Editing an antibody against an Acidilobus lipoate-protein ligase

The starting design is an antibody Fv that sits against a largely helical patch of lipoate-protein ligase from Acidilobus. All three binding loops of its heavy chain (HC) reach the target, along with the third loop of its light chain (LC). The structures and binding effects described here are computed predictions, not measurements.

Target: MGTCEVKARKGLIRVSSEVVGGVIARVSITGDFMVIPEDKVFELEESLVNTRFDRGEVSGVVRRVLQGSSLVGCSEEDFVDAIMCSGEGDAA

Starting design: VH: QVQLQESGAGLVKPSETLSLTCGVAGGSIGGNFWSWIRQPPGKGLEWIGEIFNKNIIFYNPSLKSRVTISVDTSKSQFSLKLSSVTAADTAVYYCARLEVDDESIIGFAYWGQGTLVTVSS VL: DIQMTQSPSILSASVGDRVTITCRASQSLKGKLAWYQQKPGKAPTLVIYDAGKRQSGVPSRFSGTESGTEFTLTISSLQPDDFATYYCQQYYSVAFTFGQGTKLEIK

Modelled complex:
């Protein structure tokens, strides 16, 4: 299980993940960021389970789940960066 | 090149369940967004819903109570069930893959041929 | 739910004409709109995405624009292969919706 923090323009995104056999088995997204509606972040955590640990797939899931959401002081790329960073230790 | 093919019964009785399967060839079924889209004869297109990795299912709100979409990775297939059908559900049913890249959601670039399902007594 | 309204419903034109098809959204889409072409008995094919980007293999005579909630598809010099029905589709929200279609017919 790896943990990574990404400093967004306004806030902090912390991701803890476990990558098993190249697939995200577990993920927790915490920190001090604003996504509206907030429930989308819990939906994102749920959606990332069983996603391949691959930037393309992770990016697609983040975009699809967060469609229509307001990201204040943070970006979809901030979330992708934090997710990929959190699992790199398991892939290494 | 990804290829999609719908299959299932072309005739369904009212109040029963419409059931279709989409076979996927030339690509991975996992890690992709798979949709069902329908078109009543002589009318426009209606998005039914979408599935990703068994876990993530989005449904058209107007159909949500009657729609089940599932995936079978061992057979490289995903499926549609639409319960309690009426004549209004008569349509050509398409399966399609949503294309997403690093920068954008692109749209539906890969479609099956479509299959007509008629709801009739 | 985002409503998409196309106009005209039917457009009659001749080879060589410049034609424009309009799609109006019930709210801002921030460019998240695609155009599809559909010929009788065939599945739709993607023509334009992100309001103005051509899909690979689509001729340069096809172009798209966005102004507020109004989107256009333009064919600058109509060819025989272009007679078809055209649909717009929004993907700004999770629940995708299509316009009702514009049939482009030979005059």
């Amino acid at each position: 299980m790896g943990t990574c923090e990404v400093k967004a323009r306004k806030g902090l995104i912390r991701v803890s993940s476990e990558v098993v056999g190249g697939v995200i088995a577990r993920v927790s997204i915490t920190g001090d960021f604003m996504v509206i509606p907030e429930d989308k972040v819990f939906e994102l955590e749920e959606s990332l389970v069983n996603t391949r640990f691959d930037r393309g797939e992770v990016s697609g899931v983040v975009r699809r789940v967060l469609q229509g959401s307001s990201l204040v002081g943070c970006s979809e790329e901030d979330f992708v960066d934090a997710i990929m960073c959190s699992g790199e230790g398991d892939a290494a | 090149q990804v290829q999609l093919q719908e299959s299932g019964a072309g005739l369904v009785k009212p109040s029963e369940t419409l059931s279709l399967t989409c076979g996927v060839a030339g690509g991975s079924i996992g890690g992709n967004f798979w949709s069902w889209i329908r078109q009543p004869p002589g009318k426009g297109l209606e998005w039914i819903g979408e599935i990703f990795n068994k876990n993530i299912i989005f449904y058209n709100p107007s159909l949500k109570s009657r729609v089940t979409i599932s995936v079978d990775t061992s057979k490289s297939q995903f499926s549609l069930k639409l319960s309690s059908v009426t004549a209004a559900d008569t349509a050509v049913y398409y399966c399609a893959r949503l294309e997403v890249d690093d920068e954008s959601i692109i749209g539906f670039a890969y479609w099956g041929q479509g299959t007509l399902v008629t709801v009739s007594s | 739910d985002i409503q998409m309204t196309q106009s005209p419903s039917i457009l009659s034109a001749s080879v060589g004409d410049r034609v424009t098809i309009t799609c109006r959204a019930s709210q801002s889409l921030k460019g998240k709109l695609a155009w599809y072409q559909q010929k009788p008995g065939k599945a739709p094919t993607l023509v334009i995405y992100d309001a103005g980007k051509r899909q690979s293999g689509v001729p340069s005579r096809f172009s798209g624009t966005e102004s507020g909630t109004e989107f256009t598809l333009t064919i600058s010099s109509l060819q025989p292969d272009d007679f078809a029905t055209y649909y717009c589709q929004q993907y700004y929200s999770v629940a995708f919706t299509f316009g009702q279609g514009t049939k482009l017919e030979i005059k």

Numbering is sequential along each chain. The interface centers on target Arg64, which forms a salt bridge with HC Glu50 and is surrounded by HC Phe33, Phe58 and Ile105 and LC Phe96. Nearby, HC Phe52 rests on target Val61. Each variant is compared with the best design so far, called the parent sequence.

The first variant puts tyrosine in place of HC Phe52 and leucine in place of HC Phe108. It is predicted to engage the target less tightly than the parent sequence does. Phe52 touches target Val61, while Phe108 has no consistent target contact. The variant has no reliable pose, and neither edit can be blamed alone.

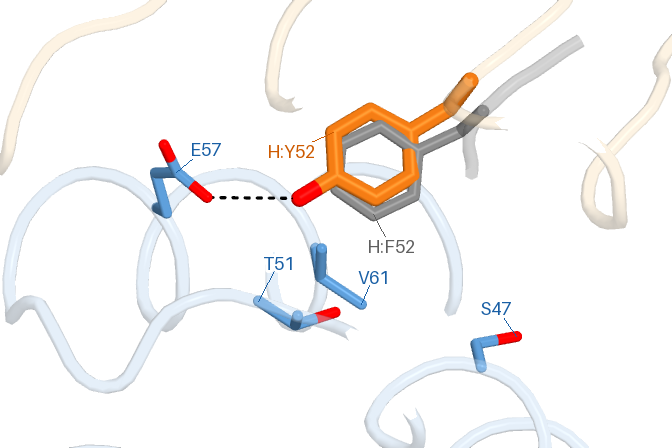
Tyrosine in place of HC Phe52 near target Ser47, Thr51, Glu57 and Val61, with the old side chain gray, the new one orange and the target blue. Dashes in these pictures mark polar contacts in a single prediction; the text counts only contacts that most of the models share.

With leucine in place of HC Ile56, predicted binding is up. Isoleucine touches target Ser47; leucine keeps that contact and also reaches Val61 and Val65. Moving the branch farther from the backbone probably fits these nonpolar side chains better. Leu56 joins the parent sequence.

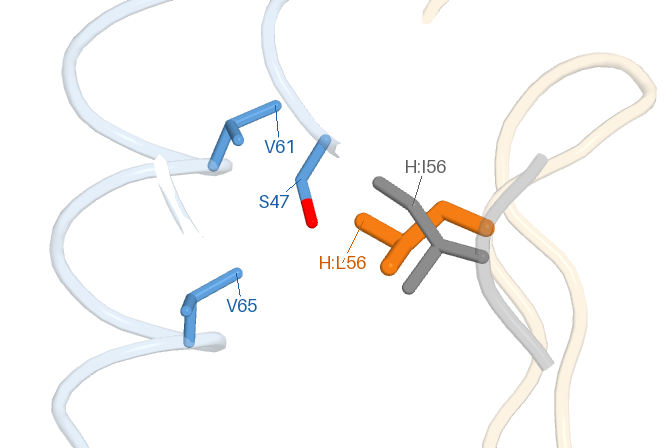
Leucine in place of HC Ile56, with target Ser47, Val61 and Val65.

The computed call for threonine in place of LC Val94 together with tyrosine in place of LC Phe96 is essentially no change. Position 94 keeps its backbone hydrogen bond to target Arg64. Where Phe96 simply lies against Arg64, tyrosine touches and hydrogen-bonds to both Arg64 and Gln67. Those bonds may only repay the cost of taking a hydroxyl out of water. Neither edit is kept.

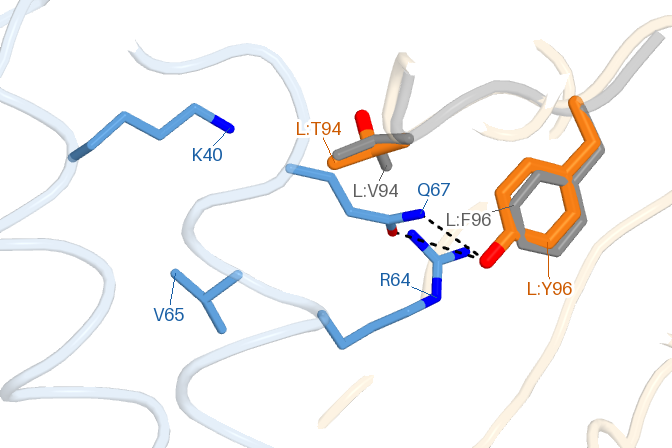
Threonine in place of LC Val94 and tyrosine in place of LC Phe96, with target Lys40, Arg64, Val65 and Gln67.

Set against the parent sequence, a variant with serine in place of LC Tyr91 has superior predicted binding. The hydrogen bond to target Gln67 comes from the backbone, so it survives. Elsewhere, HC Leu98 now meets target Arg64, and HC Asp101 regains a backbone hydrogen bond to target Arg63 seen in the starting design. Removing the bulky ring may let the third HC loop settle closer. Ser91 is carried forward.

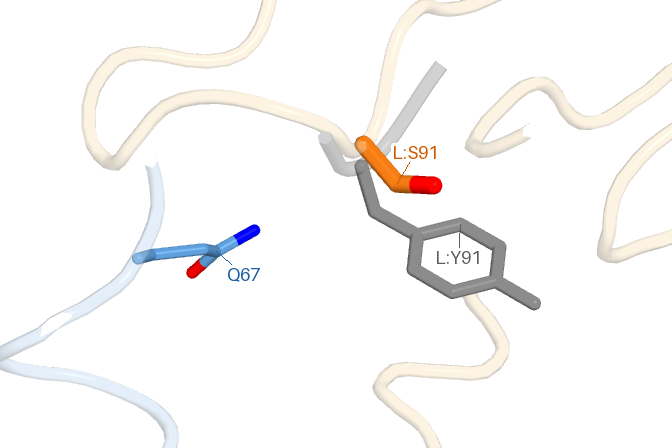
Serine in place of LC Tyr91, with target Gln67.

Leucine in place of HC Phe33 is judged far worse in modelled binding. The parent's ring lies against target Gly60 and Arg64, whereas the variant cannot be placed with confidence. Glycine leaves an open stretch of helix surface that likely suits a flat ring better than a branched chain.

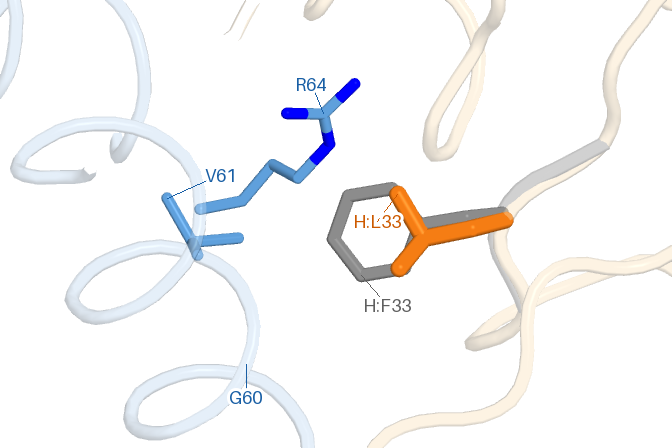
Leucine in place of HC Phe33, overlaid on the parent's pose with target Gly60, Val61 and Arg64.

The binder bearing tyrosine in place of HC Phe33 is expected to hold the target far less tightly. It too lacks a dependable pose, so a ring alone is not enough. The space by target Gly60 and Arg64 may have no room for a hydroxyl. Phe33 stays.

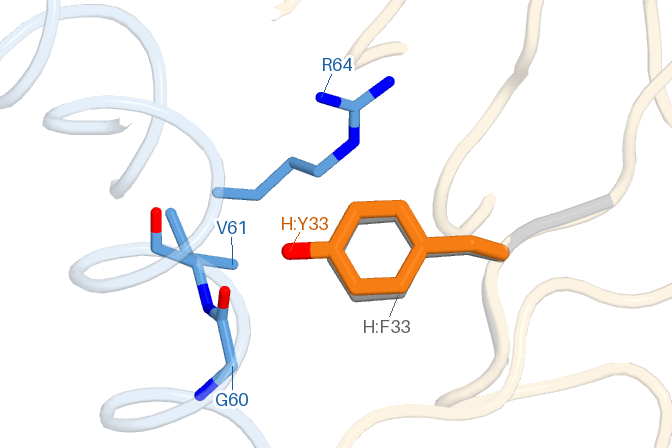
Tyrosine in place of HC Phe33, overlaid on the parent's pose with target Gly60, Val61 and Arg64.

For tyrosine in place of HC Phe58, computed binding is sharply down. Phenylalanine contacts target Arg64 and Val65. Tyrosine keeps Arg64 but trades Val65 for contact and a hydrogen bond with Glu43. Meanwhile, HC Asn55 gains a bond to the backbone of target Ser47, and HC Phe52 loses touch with target Glu57. The new polar contacts apparently cannot replace the lost packing, and Phe58 is retained.

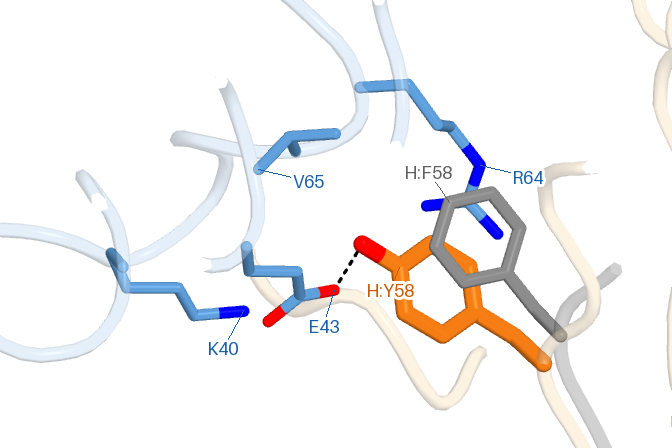
Tyrosine in place of HC Phe58, with target Lys40, Glu43, Arg64 and Val65.

The prediction for asparagine in place of HC Phe52 is a large loss. In the parent sequence, the ring spans target Glu57 and Val61. No convincing pose emerges with asparagine, which is probably too short and polar to cover the valine.

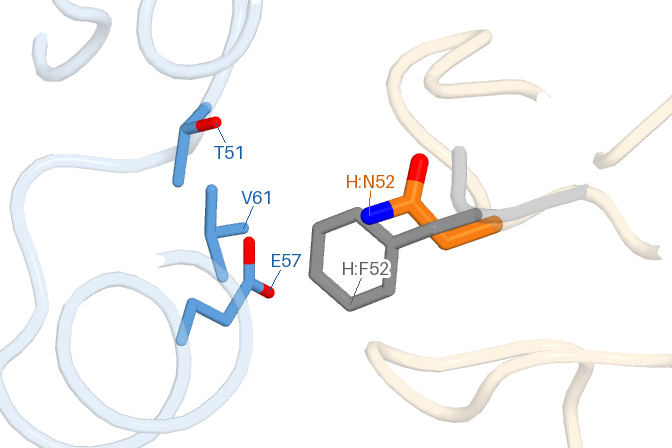
Asparagine in place of HC Phe52, overlaid on the parent's pose with target Thr51, Glu57 and Val61.

Pairing asparagine in place of HC Phe52 with tyrosine in place of LC Phe96 gives modelled binding far inferior to the parent's. The original rings touch target Glu57 and Val61, and target Arg64, respectively; where their replacements sit is uncertain. Tyr96, tolerated earlier, does not rescue Asn52, and both are dropped.

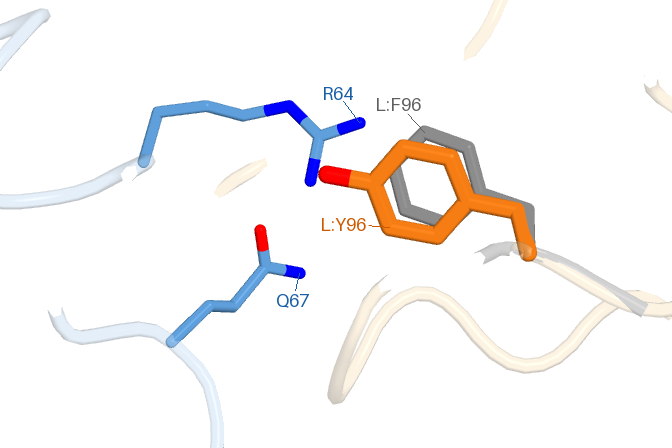
Tyrosine in place of LC Phe96, overlaid on the parent's pose with target Arg64 and Gln67.

A variant with arginine in place of HC Phe52 and threonine in place of HC Leu56 is predicted to bind far worse. Arginine could in principle pair with target Glu57, but there is no trustworthy pose to show it. Threonine may also give up leucine's fit against target Ser47 and Val61. The effects cannot be separated, and the parent sequence stands.

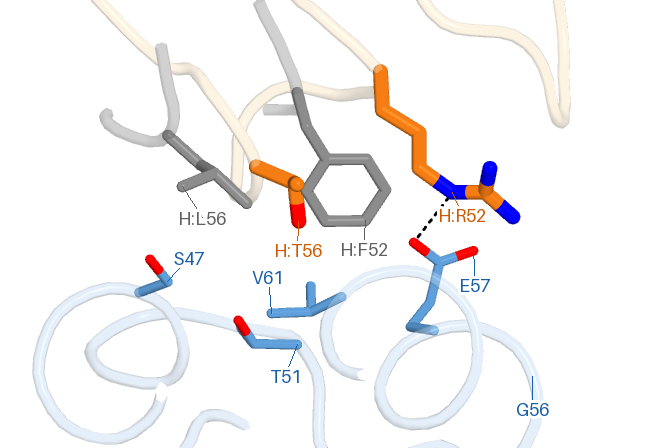
Arginine in place of HC Phe52 and threonine in place of HC Leu56, with target Ser47, Glu57 and Val61.

With glutamate in place of HC Ser104, the binder is expected to engage less tightly. Both side chains only graze target Arg63, and the added charge forms no salt bridge. The contacts do not explain the loss, and Ser104 stays.

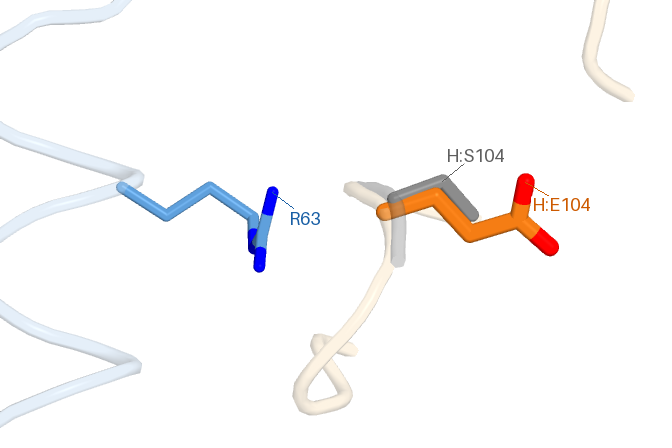
Glutamate in place of HC Ser104, with target Arg63.

For tyrosine in place of HC Phe52, this time alone, predicted binding is down. The ring still covers target Val61, but its packing against Glu57 becomes a hydrogen bond. HC Asn53 also picks up a bond to the backbone of target Asn50. Competition from water may limit what these bonds are worth. The edit is set aside.

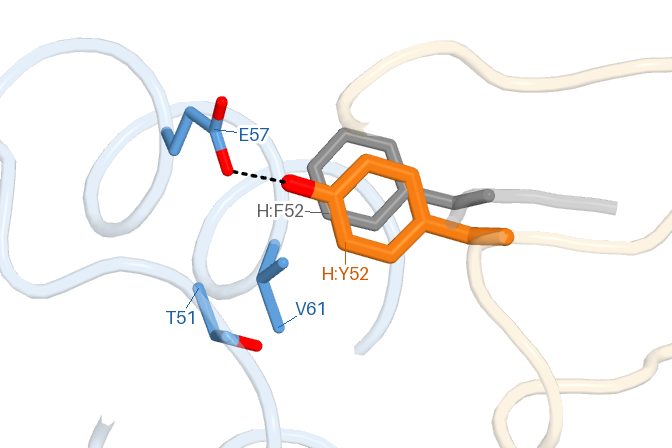
Tyrosine in place of HC Phe52, with target Thr51, Glu57 and Val61.

The computed call for aspartate in place of HC Val100 is a heavy loss. Valine only brushes target Arg63, and the variant has no clear pose, so direct contacts offer little explanation. Val100, which is retained, may help shape the loop that presents the backbones of HC Asp101 and Asp102 to that arginine.

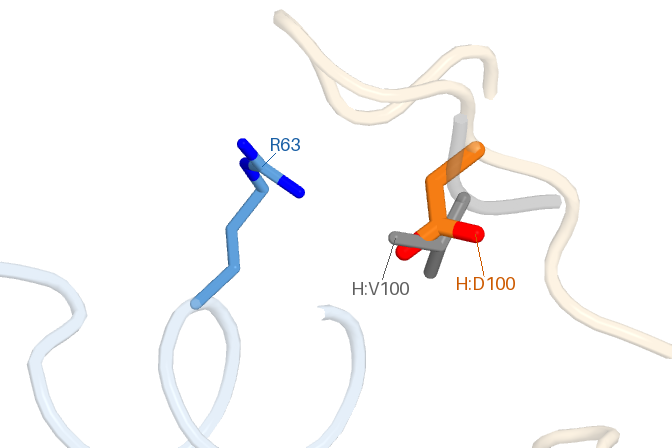
Aspartate in place of HC Val100, overlaid on the parent's pose with target Arg63.

Compared with the parent sequence, tryptophan in place of HC Asn53 gives inferior predicted binding. Here the parent's asparagine hydrogen-bonds to target Glu57, while tryptophan instead leans on target Arg52. The large ring seems a poor trade for that polar contact and is not kept.

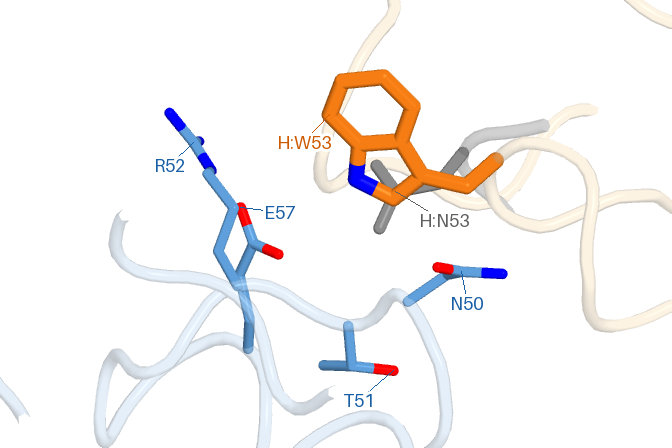
Tryptophan in place of HC Asn53, with target Asn50, Thr51, Arg52 and Glu57.

The next variant has lysine in place of HC Phe52 and aspartate in place of LC Ser93. Its modelled binding is judged far better. Lysine preserves the ring's contacts with target Glu57 and Val61 and adds a salt bridge to Glu57, plausibly because its long hydrocarbon stem can pack while its tip supplies charge. HC Phe33 regains contact with target Val61, and HC Asn55 now touches target Val49 and hydrogen-bonds to Asn50. LC Asp93 stays peripheral, skimming target Arg64 and Gln67 as serine does, plus Gly68. The contacts point toward lysine, but no variant isolates either edit. Both enter the parent sequence.

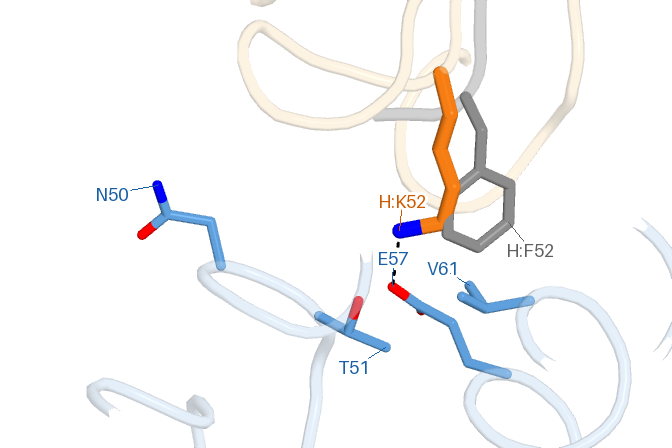
Lysine in place of HC Phe52, with target Asn50, Thr51, Glu57 and Val61.

The binder bearing tyrosine in place of HC Glu50 and glutamine in place of LC Phe96 is predicted to engage far less tightly. It cannot be positioned reliably. Target Arg64 loses both its salt-bridge partner and a neighboring ring, and either could account for the drop. Neither edit is kept.

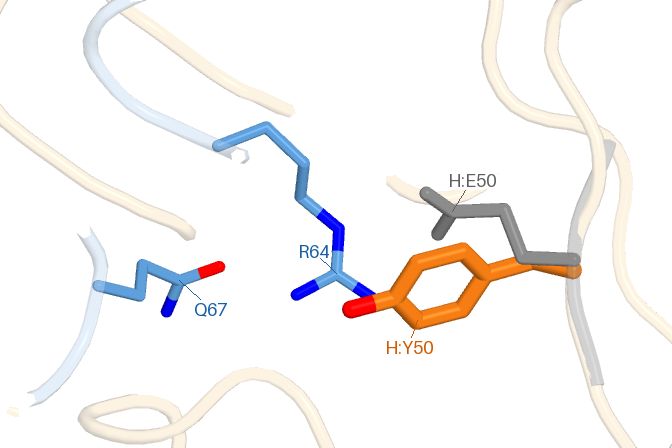
Tyrosine in place of HC Glu50, overlaid on the parent's pose with target Arg64 and Gln67.

With arginine in place of HC Phe33 and isoleucine in place of LC Phe96, computed binding is steeply down. Both original rings flank target Arg64, and Phe33 also covers Gly60 and Val61. The new pose is uncertain, but removing the rings while placing a positive charge beside Arg64 likely disrupts its pocket. Both edits are discarded.

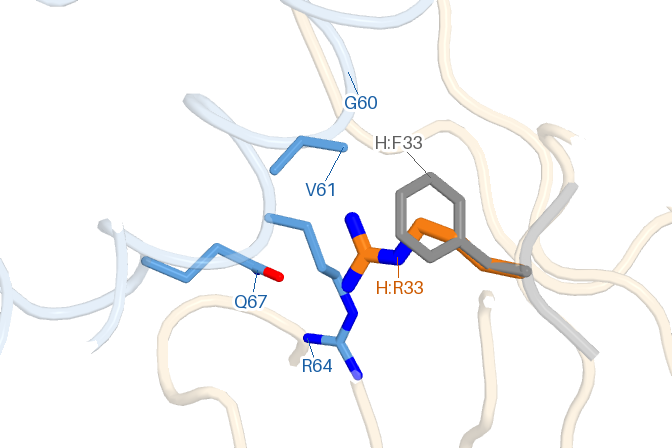
Arginine in place of HC Phe33, overlaid on the parent's pose with target Gly60, Val61, Arg64 and Gln67.

The best design overall carries HC Lys52 and Leu56 with LC Ser91 and Asp93. Its interface is confidently modelled, and its predicted binding is far better than the starting design's.

Final design: VH: QVQLQESGAGLVKPSETLSLTCGVAGGSIGGNFWSWIRQPPGKGLEWIGEIKNKNLIFYNPSLKSRVTISVDTSKSQFSLKLSSVTAADTAVYYCARLEVDDESIIGFAYWGQGTLVTVSS VL: DIQMTQSPSILSASVGDRVTITCRASQSLKGKLAWYQQKPGKAPTLVIYDAGKRQSGVPSRFSGTESGTEFTLTISSLQPDDFATYYCQQSYDVAFTFGQGTKLEIK

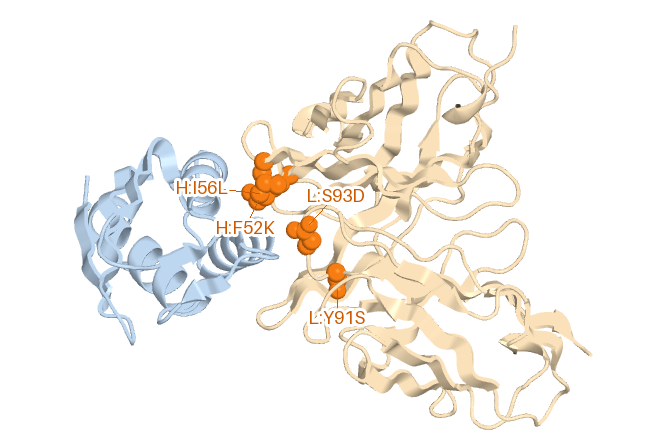
The final complex, with the target pale blue, the binder pale orange and side chains that differ from the start as orange spheres.

The predictions favor a binder that encloses target Arg64, with glutamate at HC 50 and phenylalanines at HC 33 and 58. LC 96 appears to suit an aromatic ring. Beside target Val61, they favor leucine at HC 56 and a side chain at HC 52 long enough to pack, with the best result coming from lysine paired to target Glu57, tested alongside LC Asp93. A small serine suits LC 91, where the backbone makes the bond. They argue against hydroxyls on the rings at HC 33, 52 and 58, a short polar residue at HC 52, tryptophan at HC 53, and acids at HC 100 or 104, however inviting the nearby target Arg63 looks.